Immunity protein 70, a bacterial protein, presents an antibody with a chemically mixed site. Aromatic and aliphatic side chains lie among amides, serines and carboxylates, so a binder has to cover the greasy patches while giving the polar groups partners to replace the water it displaces.

Target sequence: MAVGFKVGFLWYQIGSGDFLHCFFSTVAVNLENNSWGSRFPLIMNQLYQGSLESENVSKALIELNTIKEELRKISPNKVIWDIDDIKKLPPWGDNISKDITDLSNYFVTSDGEDFLTLFKHALEKSQELGLPIEIESL

Starting antibody Fv: VH: QVQLVQSGAEVKKPGASVKVSCKAFGYTFTVYWMHWVRQAPGQGLEWVGWIIPQNGETNYAQKFQGRVTMTRDTSISTAYMELSRLRSDDTAVYYCARQRHFPGNLDIWGQGTMVTVSS VL: DIQMTQSPSSVSASVGDRVTIACRASESVSNRLNWYQQRPGKAPQLLIYAASNLESGVPSRFSGSGSGTDFTLTINSLQPEDFATYYCQQSRSQRRTFGGGTKLEIK

Predicted structure:
Amino acid sequence: MAVGFKVGFLWYQIGSGDFLHCFFSTVAVNLENNSWGSRFPLIMNQLYQGSLESENVSKALIELNTIKEELRKISPNKVIWDIDDIKKLPPWGDNISKDITDLSNYFVTSDGEDFLTLFKHALEKSQELGLPIEIESL
Amino acid sequence: QVQLVQSGAEVKKPGASVKVSCKAFGYTFTVYWMHWVRQAPGQGLEWVGWIIPQNGETNYAQKFQGRVTMTRDTSISTAYMELSRLRSDDTAVYYCARQRHFPGNLDIWGQGTMVTVSS
Amino acid sequence: DIQMTQSPSSVSASVGDRVTIACRASESVSNRLNWYQQRPGKAPQLLIYAASNLESGVPSRFSGSGSGTDFTLTINSLQPEDFATYYCQQSRSQRRTFGGGTKLEIK
């Protein structure tokens, strides 16, 4: 099942639902010590539940920047595919591009885009347009 | 073996309060949201509300505002729902249910707690 | 709150039949529509999430479809253990709402 960010008529392609869950699982385990939403409630509790209102986006951008900066310090081997089964590995295992240096650049969308950059752009567009950012599936 | 185990059946008189517990096993309690859903005999499912165990934040269905209080004790991985000023139409089985974050479905349910309100 | 309407309220069918249950939302819920099965005397169990995804361990004779406001649950080749009540539930809004249920009786 393919998922993306939606802002009005704009679509930002992410990839599979499992891939998206991997990002959120990785944040929860590595940055929130399994206390889901304790540090990044707008991203983890509001947006991942389906949508985030535009008036909350400036704070969510601060959350995302903090996530990116802290993930930059973490080795790719700390990725968590599924918080519900922490021993489960990504489908690609450890076969990753040599250009991936840490968890801040680990996540690449199905279209080949850097996920955190795409995420930031979608949030910025939500703020610009005054429209909610939503996670939708096709 | 992920499971939710609820407290036993309760019989109450109108005007009293009841507090139902829901203990989580086999997963990290603070990772997931917890919902309460009730079902009167022979009737459908009715959403009561949710609690975020991590921070204690709650959201209640409008019909229960002012009568329901949801709490938790993270040290024993237990959620609670208290319903006050009981009346006979509060007679129902009360379920706790864990929420998966995406797409927000209720993937694990407790066994249910029967609350009977009668004079 | 988003109103969820199920139809029919009950249906009788024979083993081997194909049964379709409809669920309609009062406003779009995207694909955030879930289906639960409740056998008599038991807690509900998740069958289908995000409109069309089968929960682990659910037989392939169950399928879901739809998006927006109109959704269906289909049971192909009905089995005796499928005697139950089925509920749809939207998870687009934090305030969850359930459909009224569809009781499936085996002839």

Numbering runs sequentially along each chain, not by an antibody scheme. All structures and binding effects here came from computation rather than experiment. Each mutant was built on, and compared with, the best design so far.

The first mutant combined heavy-chain H101I and light-chain N31H. His101, in CDR-H3, had rested against target Trp36 and Tyr48 and hydrogen-bonded to Gln49, while Asn31, in CDR-L1, had bonded to target Ser137. The modelled interface deteriorated sharply. The isoleucine kept the aromatic contacts and reached target His21, but both positions lost their hydrogen bonds, a plausible combined cost.

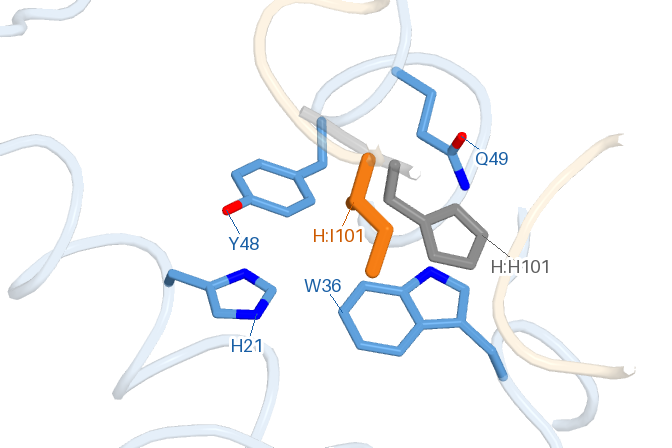
Heavy-chain H101I, with the old side chain gray, the new one orange, and target His21, Trp36, Tyr48 and Gln49 blue. The close-ups each come from a single predicted structure, whose polar contacts are dashed; a bond that most other predictions lack is treated as absent in the text.

Heavy-chain V31T and H101P replaced the same histidine and a CDR-H1 valine that had touched target Asn34 and Ile83. By the model, this mutant was far less likely to bind. No reliable pose emerged, perhaps because proline distorted CDR-H3.

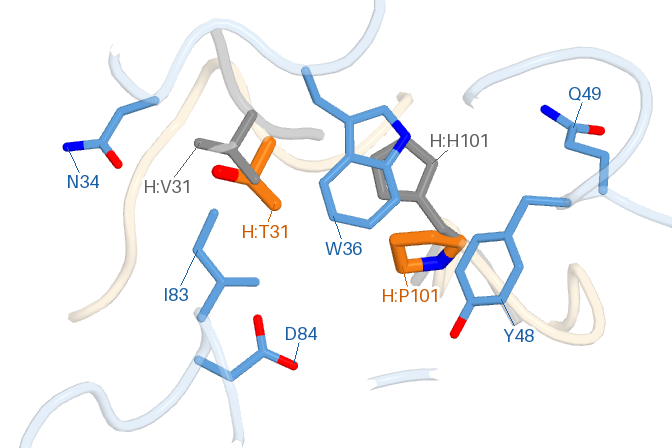
Heavy-chain H101P and V31T with target Asn34, Trp36, Tyr48, Gln49 and Ile83.

Heavy-chain G104R changed a CDR-H3 glycine with no lasting target contact, and light-chain R92L replaced a CDR-L3 arginine salt-bridged to target Glu134. The pair was expected to hurt badly. The complex could not be placed with confidence, leaving loop crowding and the missing salt bridge as guesses.

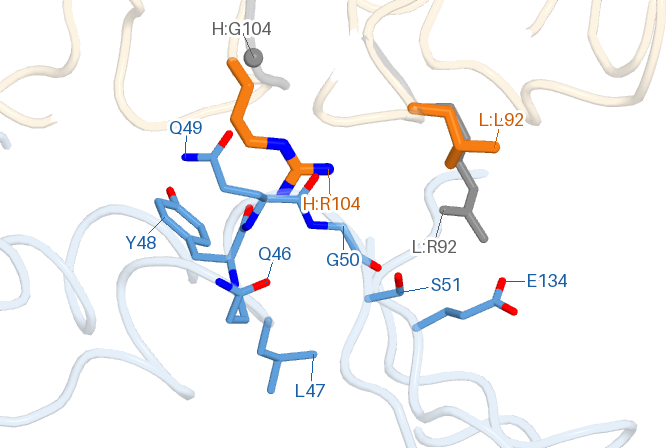
Heavy-chain G104R and light-chain R92L, overlaid on the earlier pose, with target Tyr48, Gln49 and Glu134.

Heavy-chain N105S altered another CDR-H3 residue without a stable target partner. It was predicted to diminish binding. The serine found no partner either, and although light-chain Arg32 now touched target Gly50, the contacts did not explain the loss.

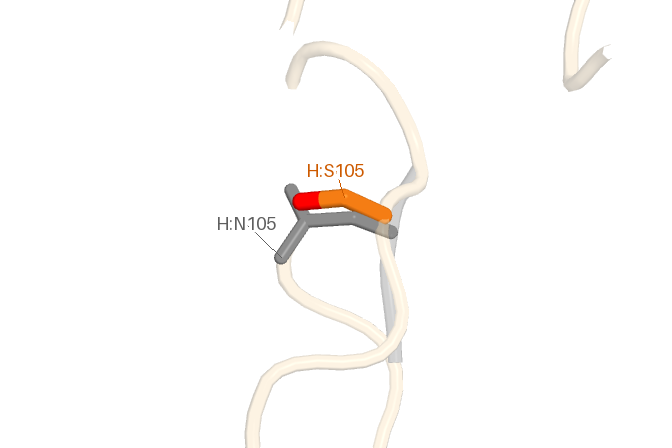
Heavy-chain N105S, with no target residue near enough to draw.

Heavy-chain V31T returned alongside Y32H. The valine had touched target Asn34 and Ile83, and the tyrosine had leaned on and hydrogen-bonded to target Asp84. Predicted binding was essentially unchanged, and neither mutation was kept. Threonine retained the Ile83 contact and histidine the Asp84 bond, which probably made them adequate substitutes.

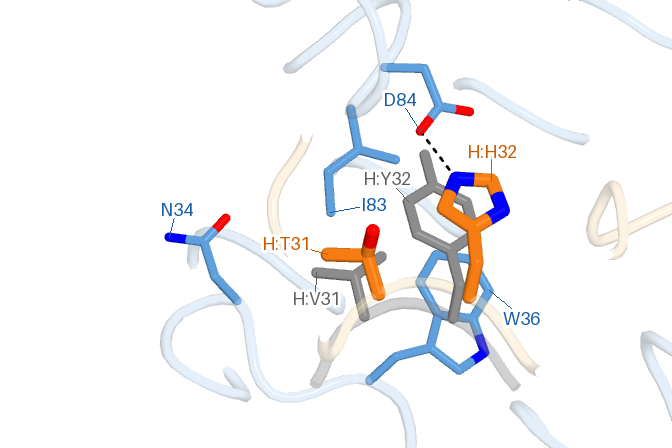
Heavy-chain V31T and Y32H with target Asn34, Trp36, Ile83 and Asp84.

Next came heavy-chain T30N with light-chain S30H. The CDR-H1 threonine had grazed target Asn34 through Trp36, and the CDR-L1 serine had hydrogen-bonded to target Glu136. The modelled interface deteriorated greatly. The asparagine only brushed Trp36, while the histidine lay against Glu136 and bonded to target Glu134. Nothing in these contacts clearly accounted for the drop.

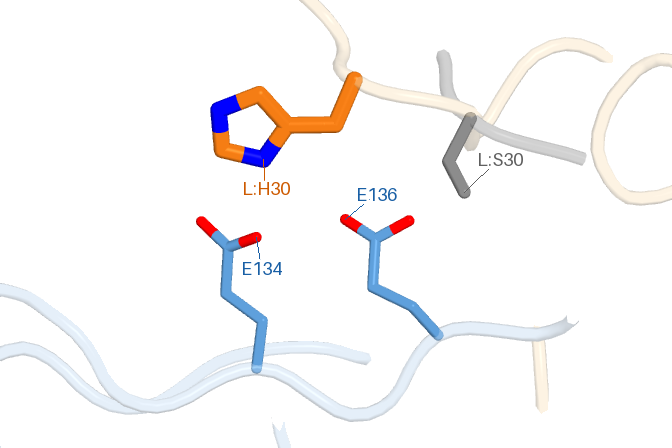
Light-chain S30H with target Glu134 and Glu136.

Light-chain R96L replaced a CDR-L3 arginine that had only skimmed target Gln49. It was predicted to boost binding and became the best design so far. Leucine made no persistent target contact, but heavy-chain His101 gained a hydrogen bond to target Trp36, while heavy-chain Phe102 left target Val3. Removing a long, charged side chain may have let CDR-H3 settle differently.

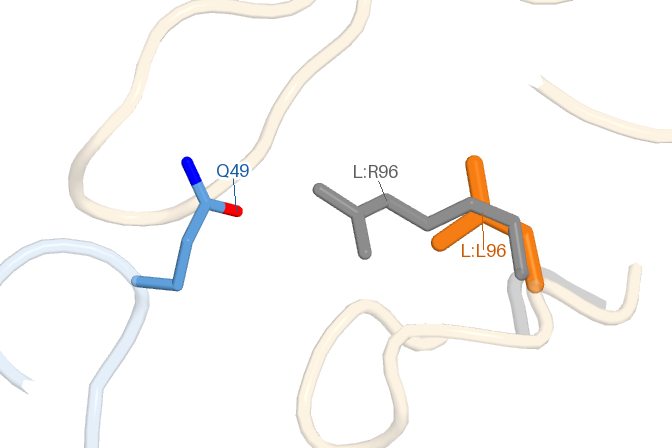
Light-chain R96L with target Gln49.

Heavy-chain Y32K and Q54M replaced the tyrosine bonded to target Asp84 and a CDR-H2 glutamine lying against target Ser35 and Ser38. They were expected to hurt severely, and the pose was uncertain. Despite its complementary charge, a flexible lysine may be a poor substitute for a ring, though the methionine could equally have been responsible.

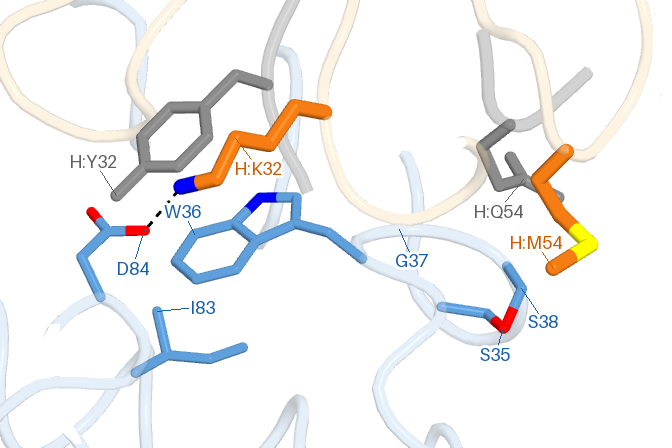
Heavy-chain Q54M and Y32K with target Ser35, Ser38, Ile83 and Asp84.

Light-chain R92G, on its own, removed the arginine paired with target Glu134. By the model, the mutant was less likely to bind. Glycine held no target contact, and heavy-chain His101 lost its bond to target Trp36, suggesting that the salt bridge helped seat the wider interface.

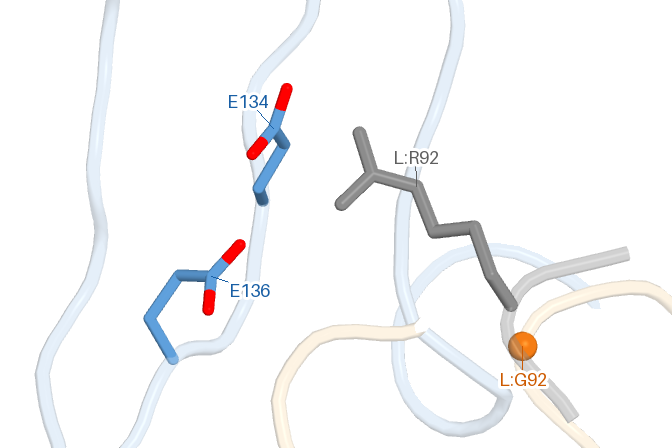
Light-chain R92G with target Glu134 and Glu136.

Heavy-chain W33Q and light-chain S30N changed a CDR-H1 tryptophan covering target Asn45 and Gln49, and the serine bonded to target Glu136. Modelled binding stayed about level, so the pair was not carried forward. The glutamine still touched Gln49, and the asparagine hydrogen-bonded to target Lys6, Glu134 and Glu136. Those gains may have been offset by bonds lost elsewhere to target Gln49 and Ser137.

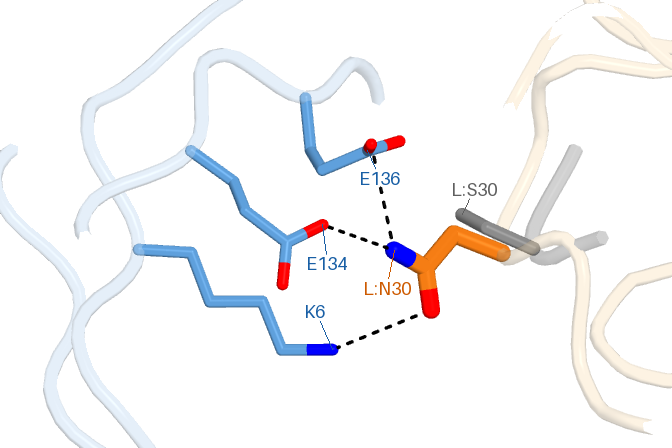
Light-chain S30N with target Lys6, Glu134 and Glu136.

Heavy-chain H101M came with light-chain S30Y. The histidine had hydrogen-bonded to target Trp36 and Gln49, and the serine to target Glu136. The pair was predicted to diminish binding greatly. Methionine fitted against target Trp36, Tyr48 and Gln49, bonding to the last through its own backbone, and tyrosine merely rested on Glu136. Packing apparently could not replace the side-chain hydrogen bonds.

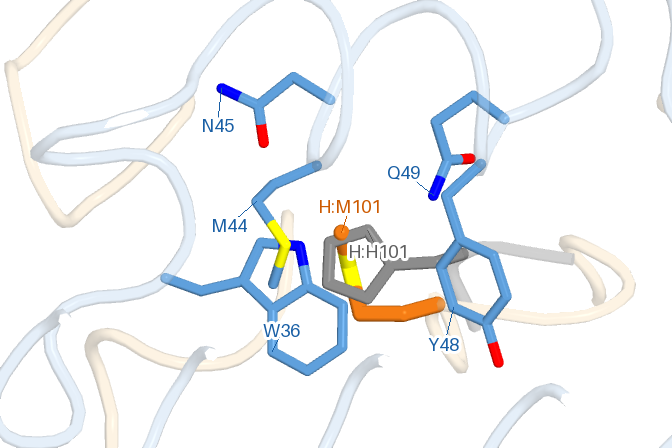
Heavy-chain H101M with target Trp36, Tyr48 and Gln49.

Heavy-chain V31T was then paired with light-chain N53Y. The valine by now touched target Trp36 and Ile83, while the CDR-L2 asparagine scarcely reached target Met1. The modelled interface improved, and both mutations were kept. Threonine preserved the valine's contacts, the tyrosine and heavy-chain Pro103 closed against Met1, and heavy-chain Phe102 gained a backbone-to-backbone hydrogen bond with target Tyr48. Better burial of Met1 was a plausible cause, although neither mutation was tested alone.

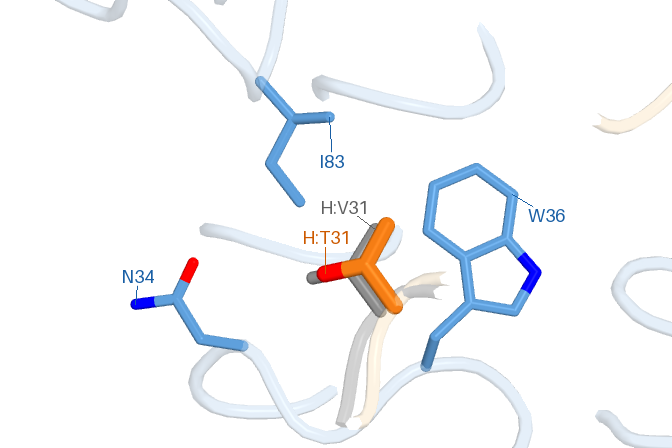
Heavy-chain V31T with target Asn34, Trp36 and Ile83.

Heavy-chain H101P and light-chain Q94N changed the histidine engaging target Trp36, Tyr48 and Gln49, and a CDR-L3 glutamine that had brushed target Gln46 and Gln49. The model made this mutant much less likely to bind. As with the earlier proline, no dependable pose resulted, possibly because proline lacks both the imidazole and a backbone NH.

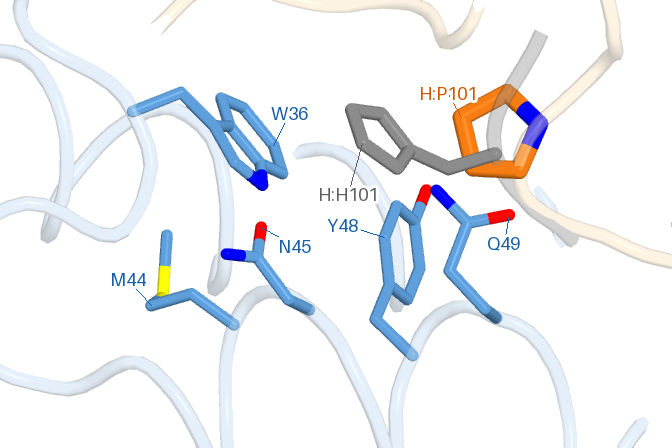
Heavy-chain H101P with target Trp36, Tyr48 and Gln49.

Heavy-chain Y32F took just the hydroxyl off the tyrosine bonded to target Asp84. It was expected to hurt a great deal. The ring still touched Asp84, but the hydrogen bond vanished, as did those from heavy-chain His101 to target Trp36 and heavy-chain Phe102 to target Tyr48. Since histidine had been tolerated here, the carboxylate probably needed a well-placed donor.

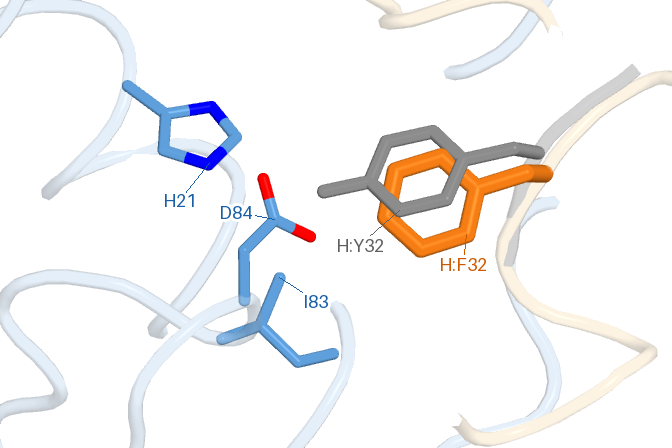
Heavy-chain Y32F with target His21, Ile83 and Asp84.

Heavy-chain Q99N and F102D both fell in CDR-H3. The glutamine had bonded to target Gln49, and the phenylalanine had nestled among target Met1, Tyr48 and Ile135 through Ser137. Predicted binding fell steeply. There was no trustworthy pose, but a carboxylate would likely be costly in that partly hydrophobic spot, and the shorter amide might not reach its partner.

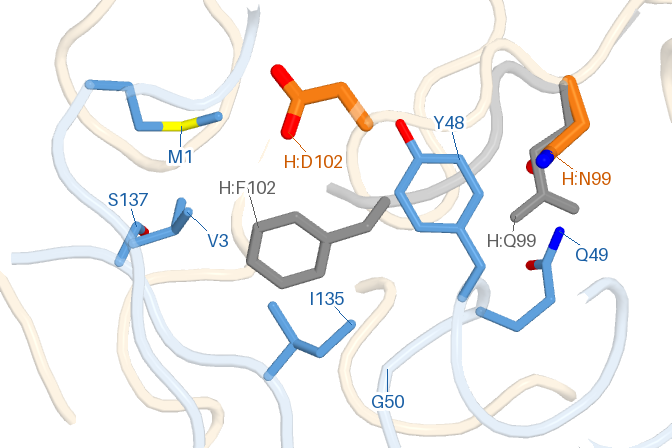
Heavy-chain F102D and Q99N, overlaid on the earlier pose, with target Met1, Tyr48, Gln49 and Ile135.

Heavy-chain T28N and light-chain N31K replaced a CDR-H1 threonine grazing target Asn34 and the asparagine bonded to target Ser137. The pair was expected to help and was carried forward. The new asparagine hydrogen-bonded to the Asn34 backbone, the lysine lay along target Leu138, and light-chain Arg32 gained a salt bridge to target Glu134. Either mutation, or both, could have supplied the benefit.

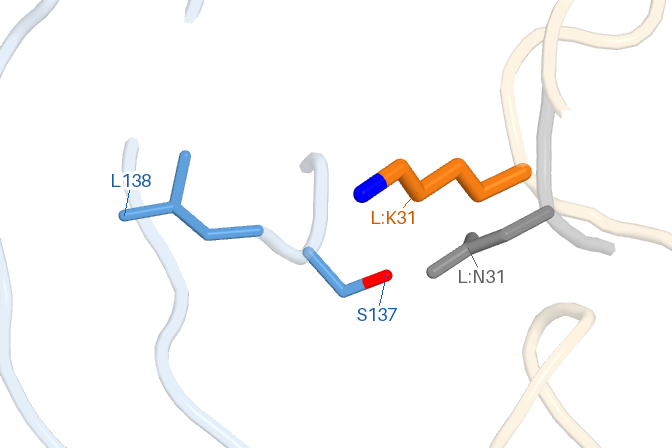
Light-chain N31K with target Ser137 and Leu138.

Light-chain A50R changed a CDR-L2 alanine in faint contact with target Met1 and Ser137. The modelled interface deteriorated markedly. Arginine pressed against Met1, but heavy-chain Asn28 and Phe102 lost their bonds to the target backbone, suggesting that the added bulk shifted the antibody.

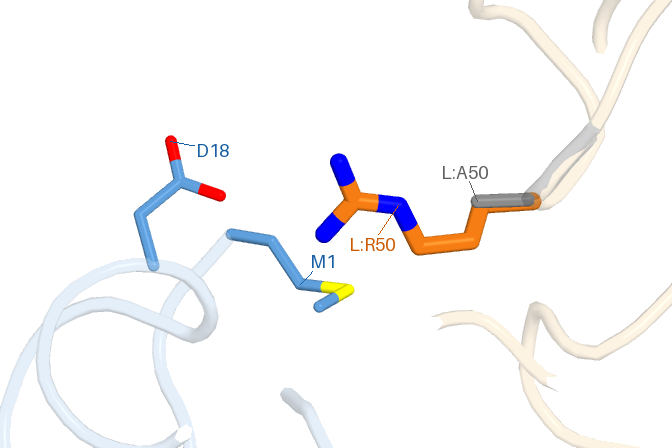
Light-chain A50R with target Met1 and Asp18, the old binder overlaid on the new pose.

The best design overall carried heavy-chain T28N and V31T with light-chain N31K, N53Y and R96L. It had a confidently modelled interface and was predicted to bind far better than the start.

Its sequence: VH: QVQLVQSGAEVKKPGASVKVSCKAFGYNFTTYWMHWVRQAPGQGLEWVGWIIPQNGETNYAQKFQGRVTMTRDTSISTAYMELSRLRSDDTAVYYCARQRHFPGNLDIWGQGTMVTVSS VL: DIQMTQSPSSVSASVGDRVTIACRASESVSKRLNWYQQRPGKAPQLLIYAASYLESGVPSRFSGSGSGTDFTLTINSLQPEDFATYYCQQSRSQRLTFGGGTKLEIK

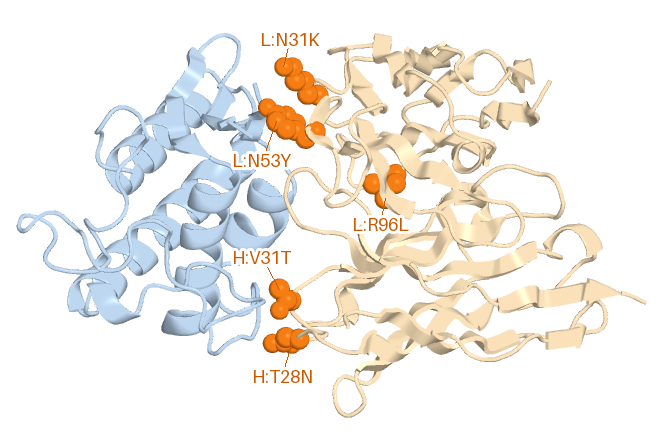
The whole final complex, with the target pale blue, the binder pale orange and side chains that differ from the start as orange spheres.

For this target, the predictions favored a core built on heavy-chain His101, which both packed and hydrogen-bonded among target Trp36, Tyr48 and Gln49, and heavy-chain Phe102, an aromatic against target Met1, Tyr48 and Ile135. Target Asp84 was best served by a ring bearing a hydrogen-bond donor at heavy-chain position 32, with heavy-chain Arg100 adding a salt bridge. Target Glu134 and Glu136 suited light-chain Arg32 and Arg92, with a small polar residue at light-chain position 30. Around these, the favored design set light-chain Tyr53 on target Met1, light-chain Lys31 on target Leu138 and heavy-chain Asn28 at the backbone of target Asn34.

The predictions argued most directly against losing the donor at heavy-chain position 32, the asparagine at heavy-chain 105 or the salt bridge at light-chain 92, and against arginine at light-chain 50 or 96. Every mutant that replaced heavy-chain His101 or Phe102 also fared far worse in the model, though each carried a second mutation.